User: The target is a DUF302 domain-containing protein from Planococcaceae, or possibly one domain of it.

Target sequence: MNTYIKETTKTRNEAIQAIEISLQQAKFGVLWNFDLSAKLEEKGVQPPAPYTVLEVCKPSIAANVLNESLLAGAFLPCKIVVYEEDEVIKIAMPLPTKLMEGFDNERILTEVKEAEQQLIRCIDQAAD

Starting design, an 84-residue minibinder: GLSKEELLQEIAEAKAILFAIIDIAENEDVSPEQARKLKRIGERALSIYRSAVREVEGRLSEVQVEYLRQDADIFQIFLDAMAN

Co-folded model of the target and the binder:
Amino acid sequence: MNTYIKETTKTRNEAIQAIEISLQQAKFGVLWNFDLSAKLEEKGVQPPAPYTVLEVCKPSIAANVLNESLLAGAFLPCKIVVYEEDEVIKIAMPLPTKLMEGFDNERILTEVKEAEQQLIRCIDQAAD
Amino acid sequence: GLSKEELLQEIAEAKAILFAIIDIAENEDVSPEQARKLKRIGERALSIYRSAVREVEGRLSEVQVEYLRQDADIFQIFLDAMAN
Repeated sequence: MNTYIKETTKTRNEAIQAIEISLQQAKFGVLWNFDLSAKLEEKGVQPPAPYTVLEVCKPSIAANVLNESLLAGAFLPCKIVVYEEDEVIKIAMPLPTKLMEGFDNERILTEVKEAEQQLIRCIDQAAD
Repeated sequence: GLSKEELLQEIAEAKAILFAIIDIAENEDVSPEQARKLKRIGERALSIYRSAVREVEGRLSEVQVEYLRQDADIFQIFLDAMAN
């Protein structure tokens, strides 16, 4: 599995609010909240579905990862998307451990595994 | 050609520039002239990013390629929306 996906009965806006709250409680910052579908509509492009991108960072973990390898920055920050598919709202995250497998560095994998576990709990809490 | 490591470094550096531009554009008062300059810098950084991704993607996993391509599309949409 390369992506964690959780369904919710919440609306997209409720799910975004819930995920931002759970992330804050876990000391993750939302560096960027980008309503991708709204931006496409402003440019006259019909998006396939409502779609928001959250770029998420815990600075201490990001710093530890970058201290081990600046190249890991190509796969930072963590990305969470909130979107509608088949009339269901989904919260999805490409798994940081899968993004970082190619670095062959146990310290990087330990840091991103910790972040991944915390983020999965945030997503589960937001989806409830 | 560049090594996998050199290409990933170019991607990381270009992404850092793009996030700095996003931060400035969203959190500071910028004049229309400053916004146009930031947009030009961002478009050049994104061009370098896309070129590096095209060159390295055959040496990356599927999830890595998807992540990088999605970021490129997101950055492009943001830059296209910046003031002309």

Where does the binder sit?

Reply: Its first and third helices lie across a largely hydrophobic surface. This runs from the target's helical residues Leu71, Phe75 and Leu99, over strands bearing Trp32, Phe34, Tyr51 and Lys79, to a helix carrying Leu36 and Lys39. All structures and binding outcomes here are computed, not measured.

User: If the binder carries Ile77→Thr and Ala81→Leu, does binding suffer?

Reply: No, it is predicted to hold steady. Thr77 still touches the target's Phe34, Leu36 and Leu40 but lets go of Lys39, while the longer Leu81 reaches Lys43 as well as Lys39. The loss and gain may offset each other. The starting sequence remains the working design.

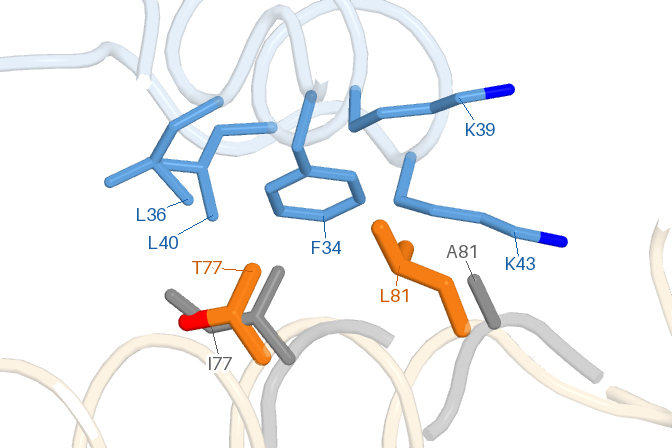
Ile77→Thr and Ala81→Leu near the target's Phe34, Leu36, Lys39 and Lys43, with old side chains gray, new ones orange and target residues blue. Throughout, dashed lines are the polar contacts of just the one model drawn; the text follows the consensus of the predictions, so the two can differ.

User: Do Gln9→Val and Ala12→Asp undermine what the working design does well?

Reply: Yes, predicted binding is weaker, so neither is kept. The shorter Val9 only grazes the target's Leu71, where glutamine rests against it. Asp12 stays on the target's Gly73, but may put a charge where there is little to balance it.

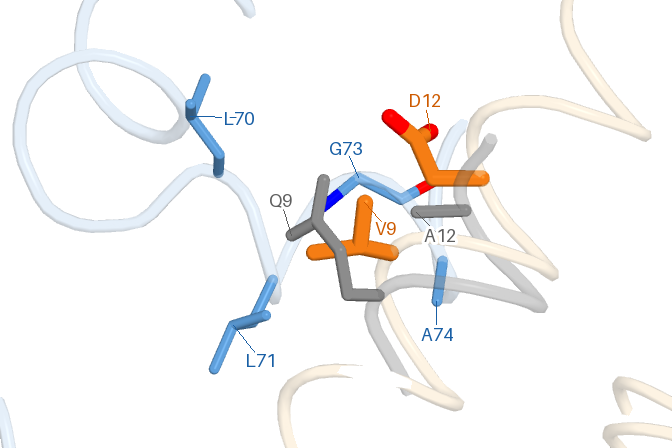
Gln9→Val and Ala12→Asp beside the target's Leu71, Gly73 and Ala74.

User: What is the expected outcome of Leu2→Lys with Tyr67→Phe?

Reply: Binding likely improves, and this mutant becomes the working design. Tyr67 hydrogen-bonds to the target's backbone at Phe75, Leu76 and Pro77. Phe67 gives that up, keeps its contacts with Phe75, Lys79 and Leu99, and adds Pro94. A plain ring may settle better into this mostly nonpolar pocket. Binder position 2 has no lasting contact either way, though its contribution cannot be separated.

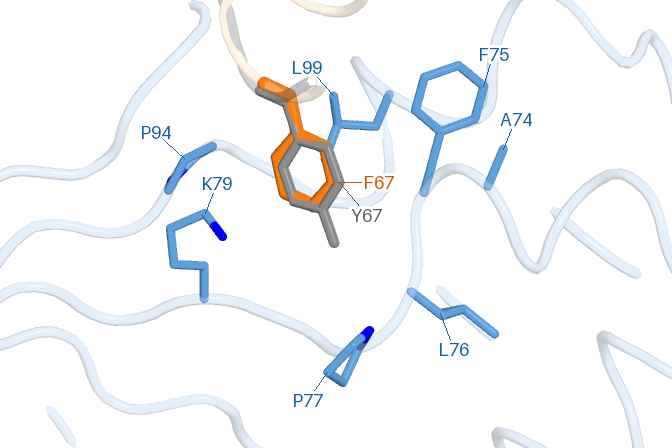
Tyr67→Phe among the target's Phe75, Pro77, Lys79, Pro94 and Leu99.

User: Is Phe67→His with Asp71→Asn a favourable change?

Reply: No, the prediction is strongly unfavourable, and both are dropped. The smaller, more polar His67 loses the target's Lys79 and Pro94. Asn71 removes a like-charge pairing with the target's Glu55, but reduces the salt bridge with Lys79 to a hydrogen bond. Both mutations loosen the hold on that lysine, which may explain the decline.

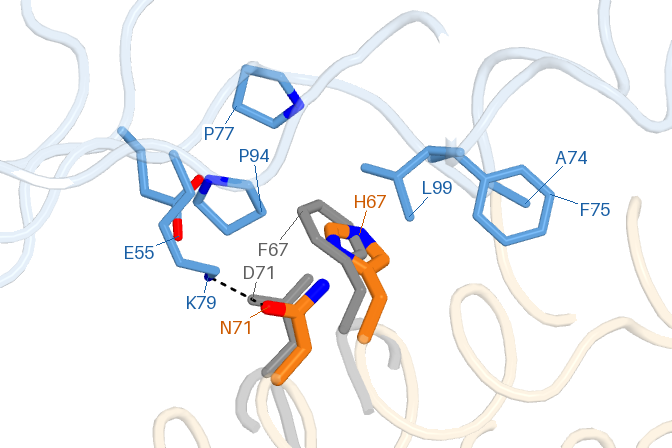
Phe67→His and Asp71→Asn near the target's Glu55, Phe75, Lys79 and Pro94.

User: Would binding suffer with Glu26→Gln and Gln64→Ile?

Reply: Yes, it is expected to, and the working design stands. Gln26 trades a hydrogen bond with the target's Trp32 for one with the backbone of Leu31. Ile64 still lies against the target's Phe75 and Leu99, but its side chain cannot hydrogen-bond to the Leu99 backbone as glutamine does. The binder's Phe67 also slips off the target's Phe75.

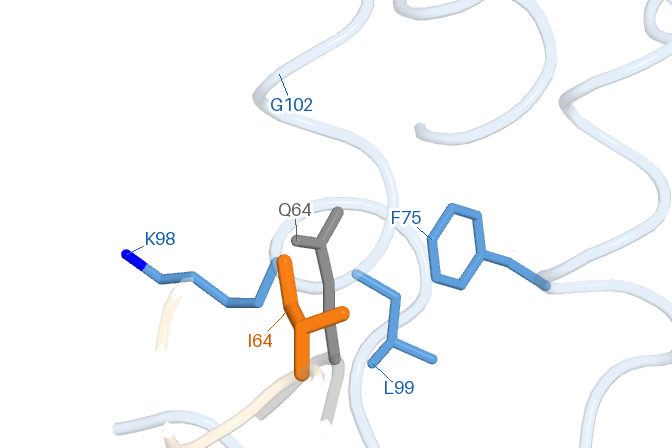
Gln64→Ile next to the target's Phe75, Lys98 and Leu99.

User: Do Leu8→Lys and Phe19→Leu undermine the working design?

Reply: Yes, severely in the prediction, so they are discarded. No reliable binding arrangement emerges, leaving only the old contacts to reason from. Leu8 nestles against the target's Leu71 and Phe75, probably a poor place for a charge. Phe19 covers the target's Glu55 and Pro77, which a smaller leucine may not manage.

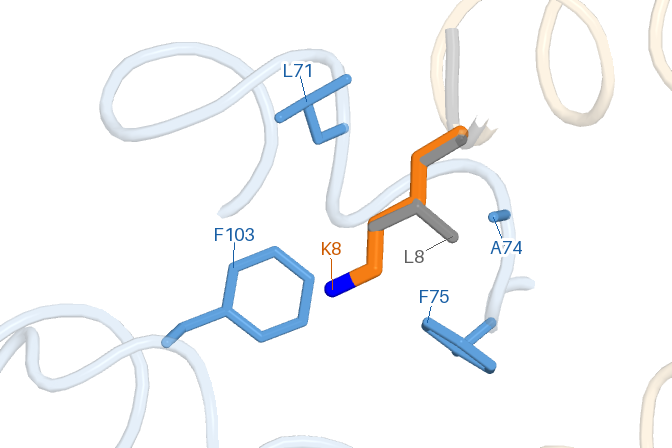
Leu8→Lys by the target's Leu71, Ala74 and Phe75.

User: How should Leu8→Tyr, Gln64→Ile and Gln70→Tyr compare with the working design?

Reply: Binding is likely much impaired, and none carries forward. Tyr8 adds the target's Phe103 to Leu71 and Phe75, and Tyr70 preserves glutamine's contacts with Tyr51 and Lys79. However, Ile64 loses the target's Leu99 entirely, and the binder's Phe67 again leaves Phe75. The bulky Tyr8 may crowd this corner, although the three mutations cannot be told apart.

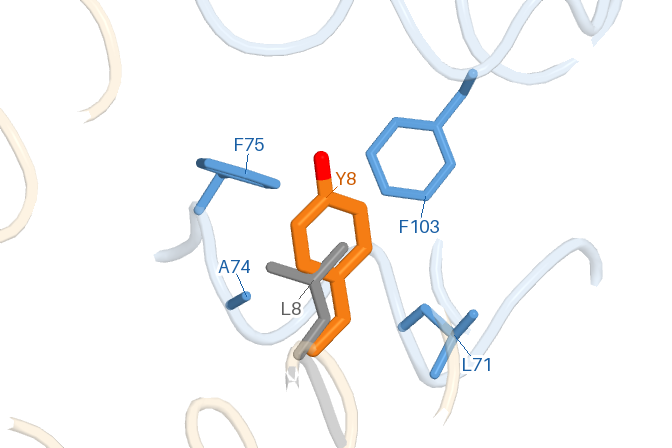
Leu8→Tyr by the target's Leu71, Phe75 and Phe103.

User: Are Ile74→Lys and Phe78→Ile favourable for binding?

Reply: No, they are computed to be very unfavourable and are left behind. The model cannot place this mutant with confidence. In the working design, Ile74 and Phe78 together cover the target's Trp32 and Phe34, with Ile74 also reaching Val53. Adding a charge and removing a ring plausibly breaks up this hydrophobic cluster.

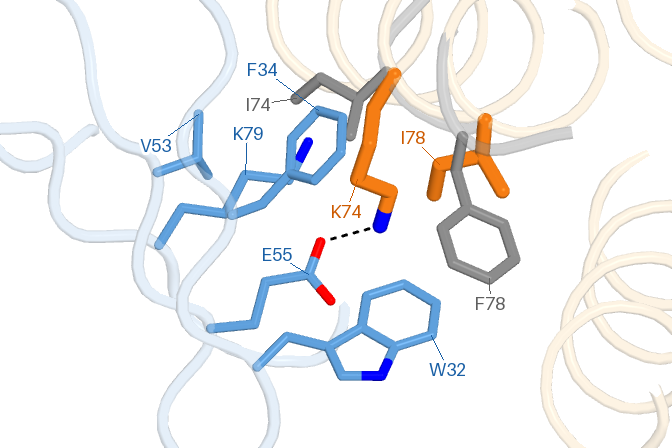
Ile74→Lys and Phe78→Ile facing the target's Trp32, Phe34 and Val53.

User: If Gln9→Trp and Phe19→Tyr are made, does binding suffer?

Reply: Yes, modelled binding weakens, so the working design is unchanged. Trp9 reaches the target's Leu70 as well as Leu71. Tyr19 stays against the target's Glu55 and Pro77 and adds a hydrogen bond to Glu55. These apparent gains do not explain the result.

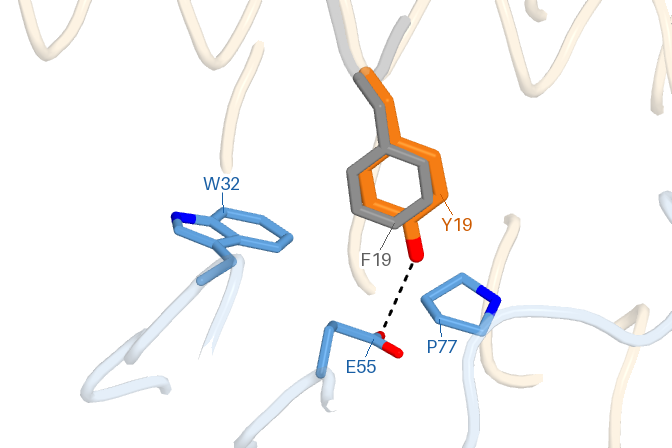
Phe19→Tyr near the target's Trp32, Glu55 and Pro77.

User: Does Gln64→Arg with Phe67→Met undermine the existing interface?

Reply: Yes, the predicted loss is large, and neither is retained. There is no trustworthy bound structure to inspect. Gln64 and Phe67 both normally touch the target's Phe75 and Leu99, and a long charged chain beside a flexible methionine may fit there less well than an amide and a rigid ring.

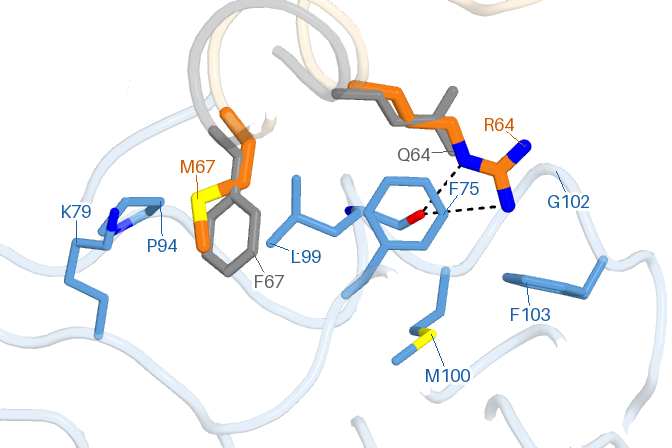
Gln64→Arg and Phe67→Met around the target's Phe75, Lys79, Pro94 and Leu99.

User: What is expected from Gln70→Phe and Ile77→Val?

Reply: Binding is likely stronger, and both join the working design. Phe70 gives up glutamine's hydrogen bond to the target's Tyr51, but lies against that ring, stays on Lys79 and gains Leu36 and Val53. The smaller Val77 retains the target's Phe34, Leu36, Lys39 and Leu40. Fuller hydrophobic coverage at position 70 is a plausible reason, though neither mutation is tested alone.

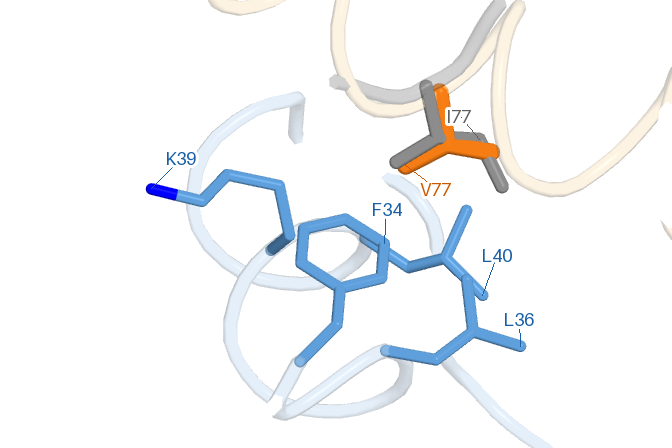
Ile77→Val against the target's Phe34, Leu36, Lys39 and Leu40.

User: Is the combination of Ile22→Leu, Gln64→Lys and Leu68→Met favourable?

Reply: No, it is predicted to be unfavourable and is set aside. Leu22 still meets the target's Trp32, and Met68 still meets its Phe75. Lys64 keeps the target's Phe75 and Leu99 but loses the backbone hydrogen bond, and the binder's neighbouring Val63 detaches from Lys98 and Leu99. That end of the helix may be less well anchored.

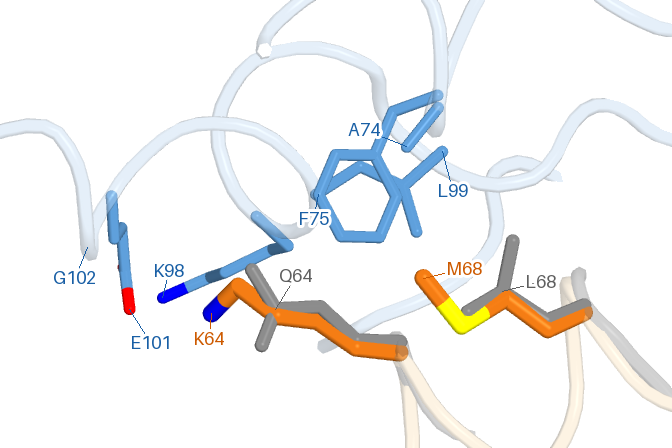
Gln64→Lys and Leu68→Met near the target's Phe75, Lys98 and Leu99.

User: Would Ala12→Leu and Gln64→Asp hurt binding?

Reply: Yes, according to the prediction, so both are dropped. Leu12 still touches the target's Gly73, but the binder's Ile11 loses Ala74, perhaps pushed away by the added bulk. Asp64 keeps only the target's Phe75. It is shorter than glutamine and, when charged, has no side-chain hydrogen to donate to the Leu99 backbone.

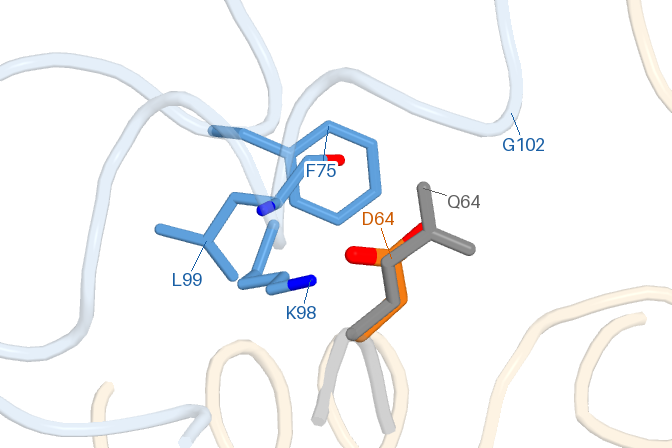
Gln64→Asp beside the target's Phe75, Lys98 and Leu99.

User: Do Val63→Ala and Phe78→His undermine the working design?

Reply: Yes, computed binding falls sharply, and this mutant is not kept. Ala63 retains the target's Asn2 but loses Lys98 and Leu99. His78 still meets the target's Trp32 and Phe34, yet the binder's Glu26 and Ile74 both lose Trp32. A more polar ring may unsettle that cluster.

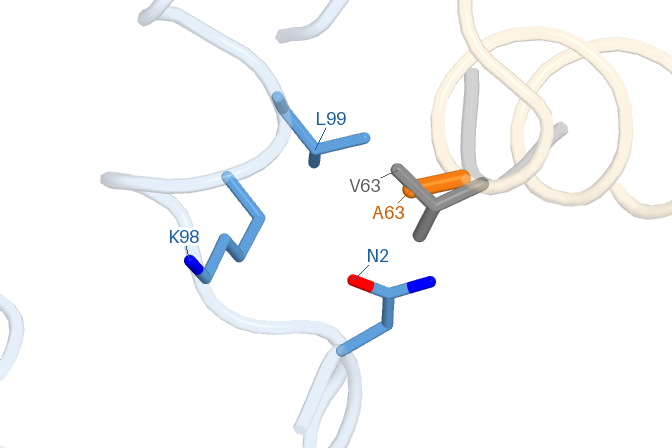
Val63→Ala near the target's Asn2, Lys98 and Leu99.

User: What outcome is expected for Glu5→Tyr and Phe70→Trp?

Reply: Binding is likely far weaker, so the working design stays. Tyr5 touches the target's Leu71, as glutamate does. Trp70 keeps the target's Tyr51 and Lys79 but exchanges Leu36 and Val53 for Val81 and Pro94. The larger ring may not fit where phenylalanine sits.

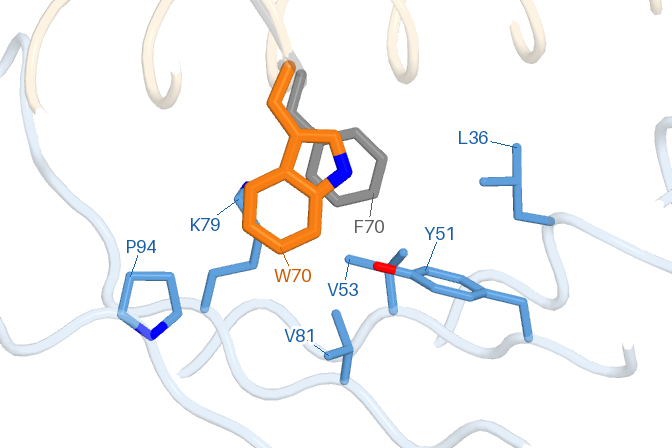
Phe70→Trp among the target's Leu36, Tyr51, Val53, Lys79, Val81 and Pro94.

User: Are Glu43→Lys, Val63→Ala and Asp73→Ile favourable together?

Reply: Yes, predicted binding improves, and this becomes the working design. Binder positions 43 and 73 have no persistent target contact before or after. Ala63 again keeps only the target's Asn2, while the binder's Ile74 gains Lys79. These contacts do not readily explain the gain; removing acidic residues might act indirectly. Since Ala63 is tolerated here, His78 looks the likelier cause of the earlier decline.

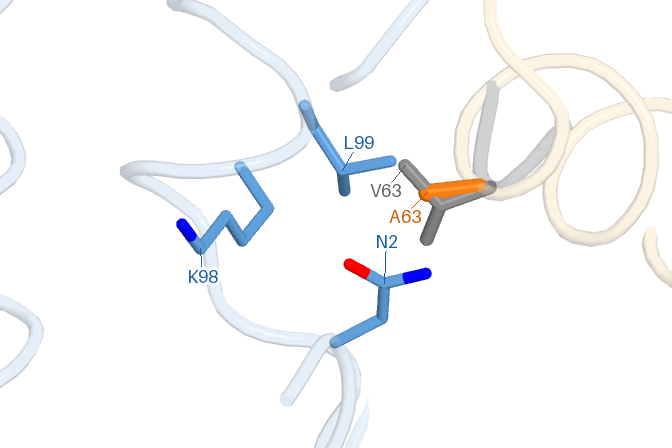
Val63→Ala alongside the target's Asn2, Lys98 and Leu99.

User: Which design is best overall?

Reply: This latest one, which is predicted to bind far better than the start, with a confidently modelled interface. It carries Leu2→Lys, Glu43→Lys, Val63→Ala, Tyr67→Phe, Gln70→Phe, Asp73→Ile and Ile77→Val.

Final sequence: GKSKEELLQEIAEAKAILFAIIDIAENEDVSPEQARKLKRIGKRALSIYRSAVREVEGRLSEAQVEFLRFDAIIFQVFLDAMAN

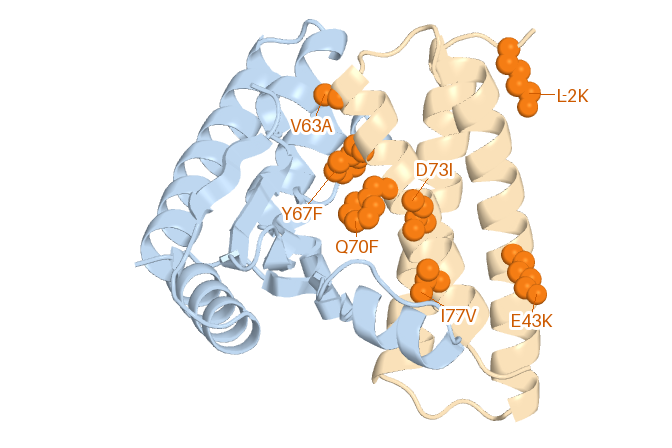
The whole final complex, with the target pale blue, the binder pale orange and side chains that differ from the start as orange spheres.

User: What does this target want from a binder?

Reply: The predictions favour a closely fitted hydrophobic face on the third helix, though every mutant combines mutations, so single-position preferences are inferred. Phenylalanine suits binder position 67, between the target's Phe75, Pro94 and Leu99, and position 70, against Leu36, Tyr51 and Val53. Binder Ile74 and Phe78 cover the target's Trp32 and Phe34, with a modest side chain such as valine at 77. On the first helix, the predictions favour keeping Leu8, a small Ala12 and Phe19.

They also favour retaining selected polar links: binder Gln64 to the target's Leu99 backbone, binder Asp71 to the target's Lys79, and binder Glu26 to the target's Trp32. Every mutant replacing Gln64 has weaker predicted binding. The things to avoid appear to be charges at binder positions 8 and 74, histidine at 67 or 78, and oversized rings such as tyrosine at 8 or tryptophan at 70.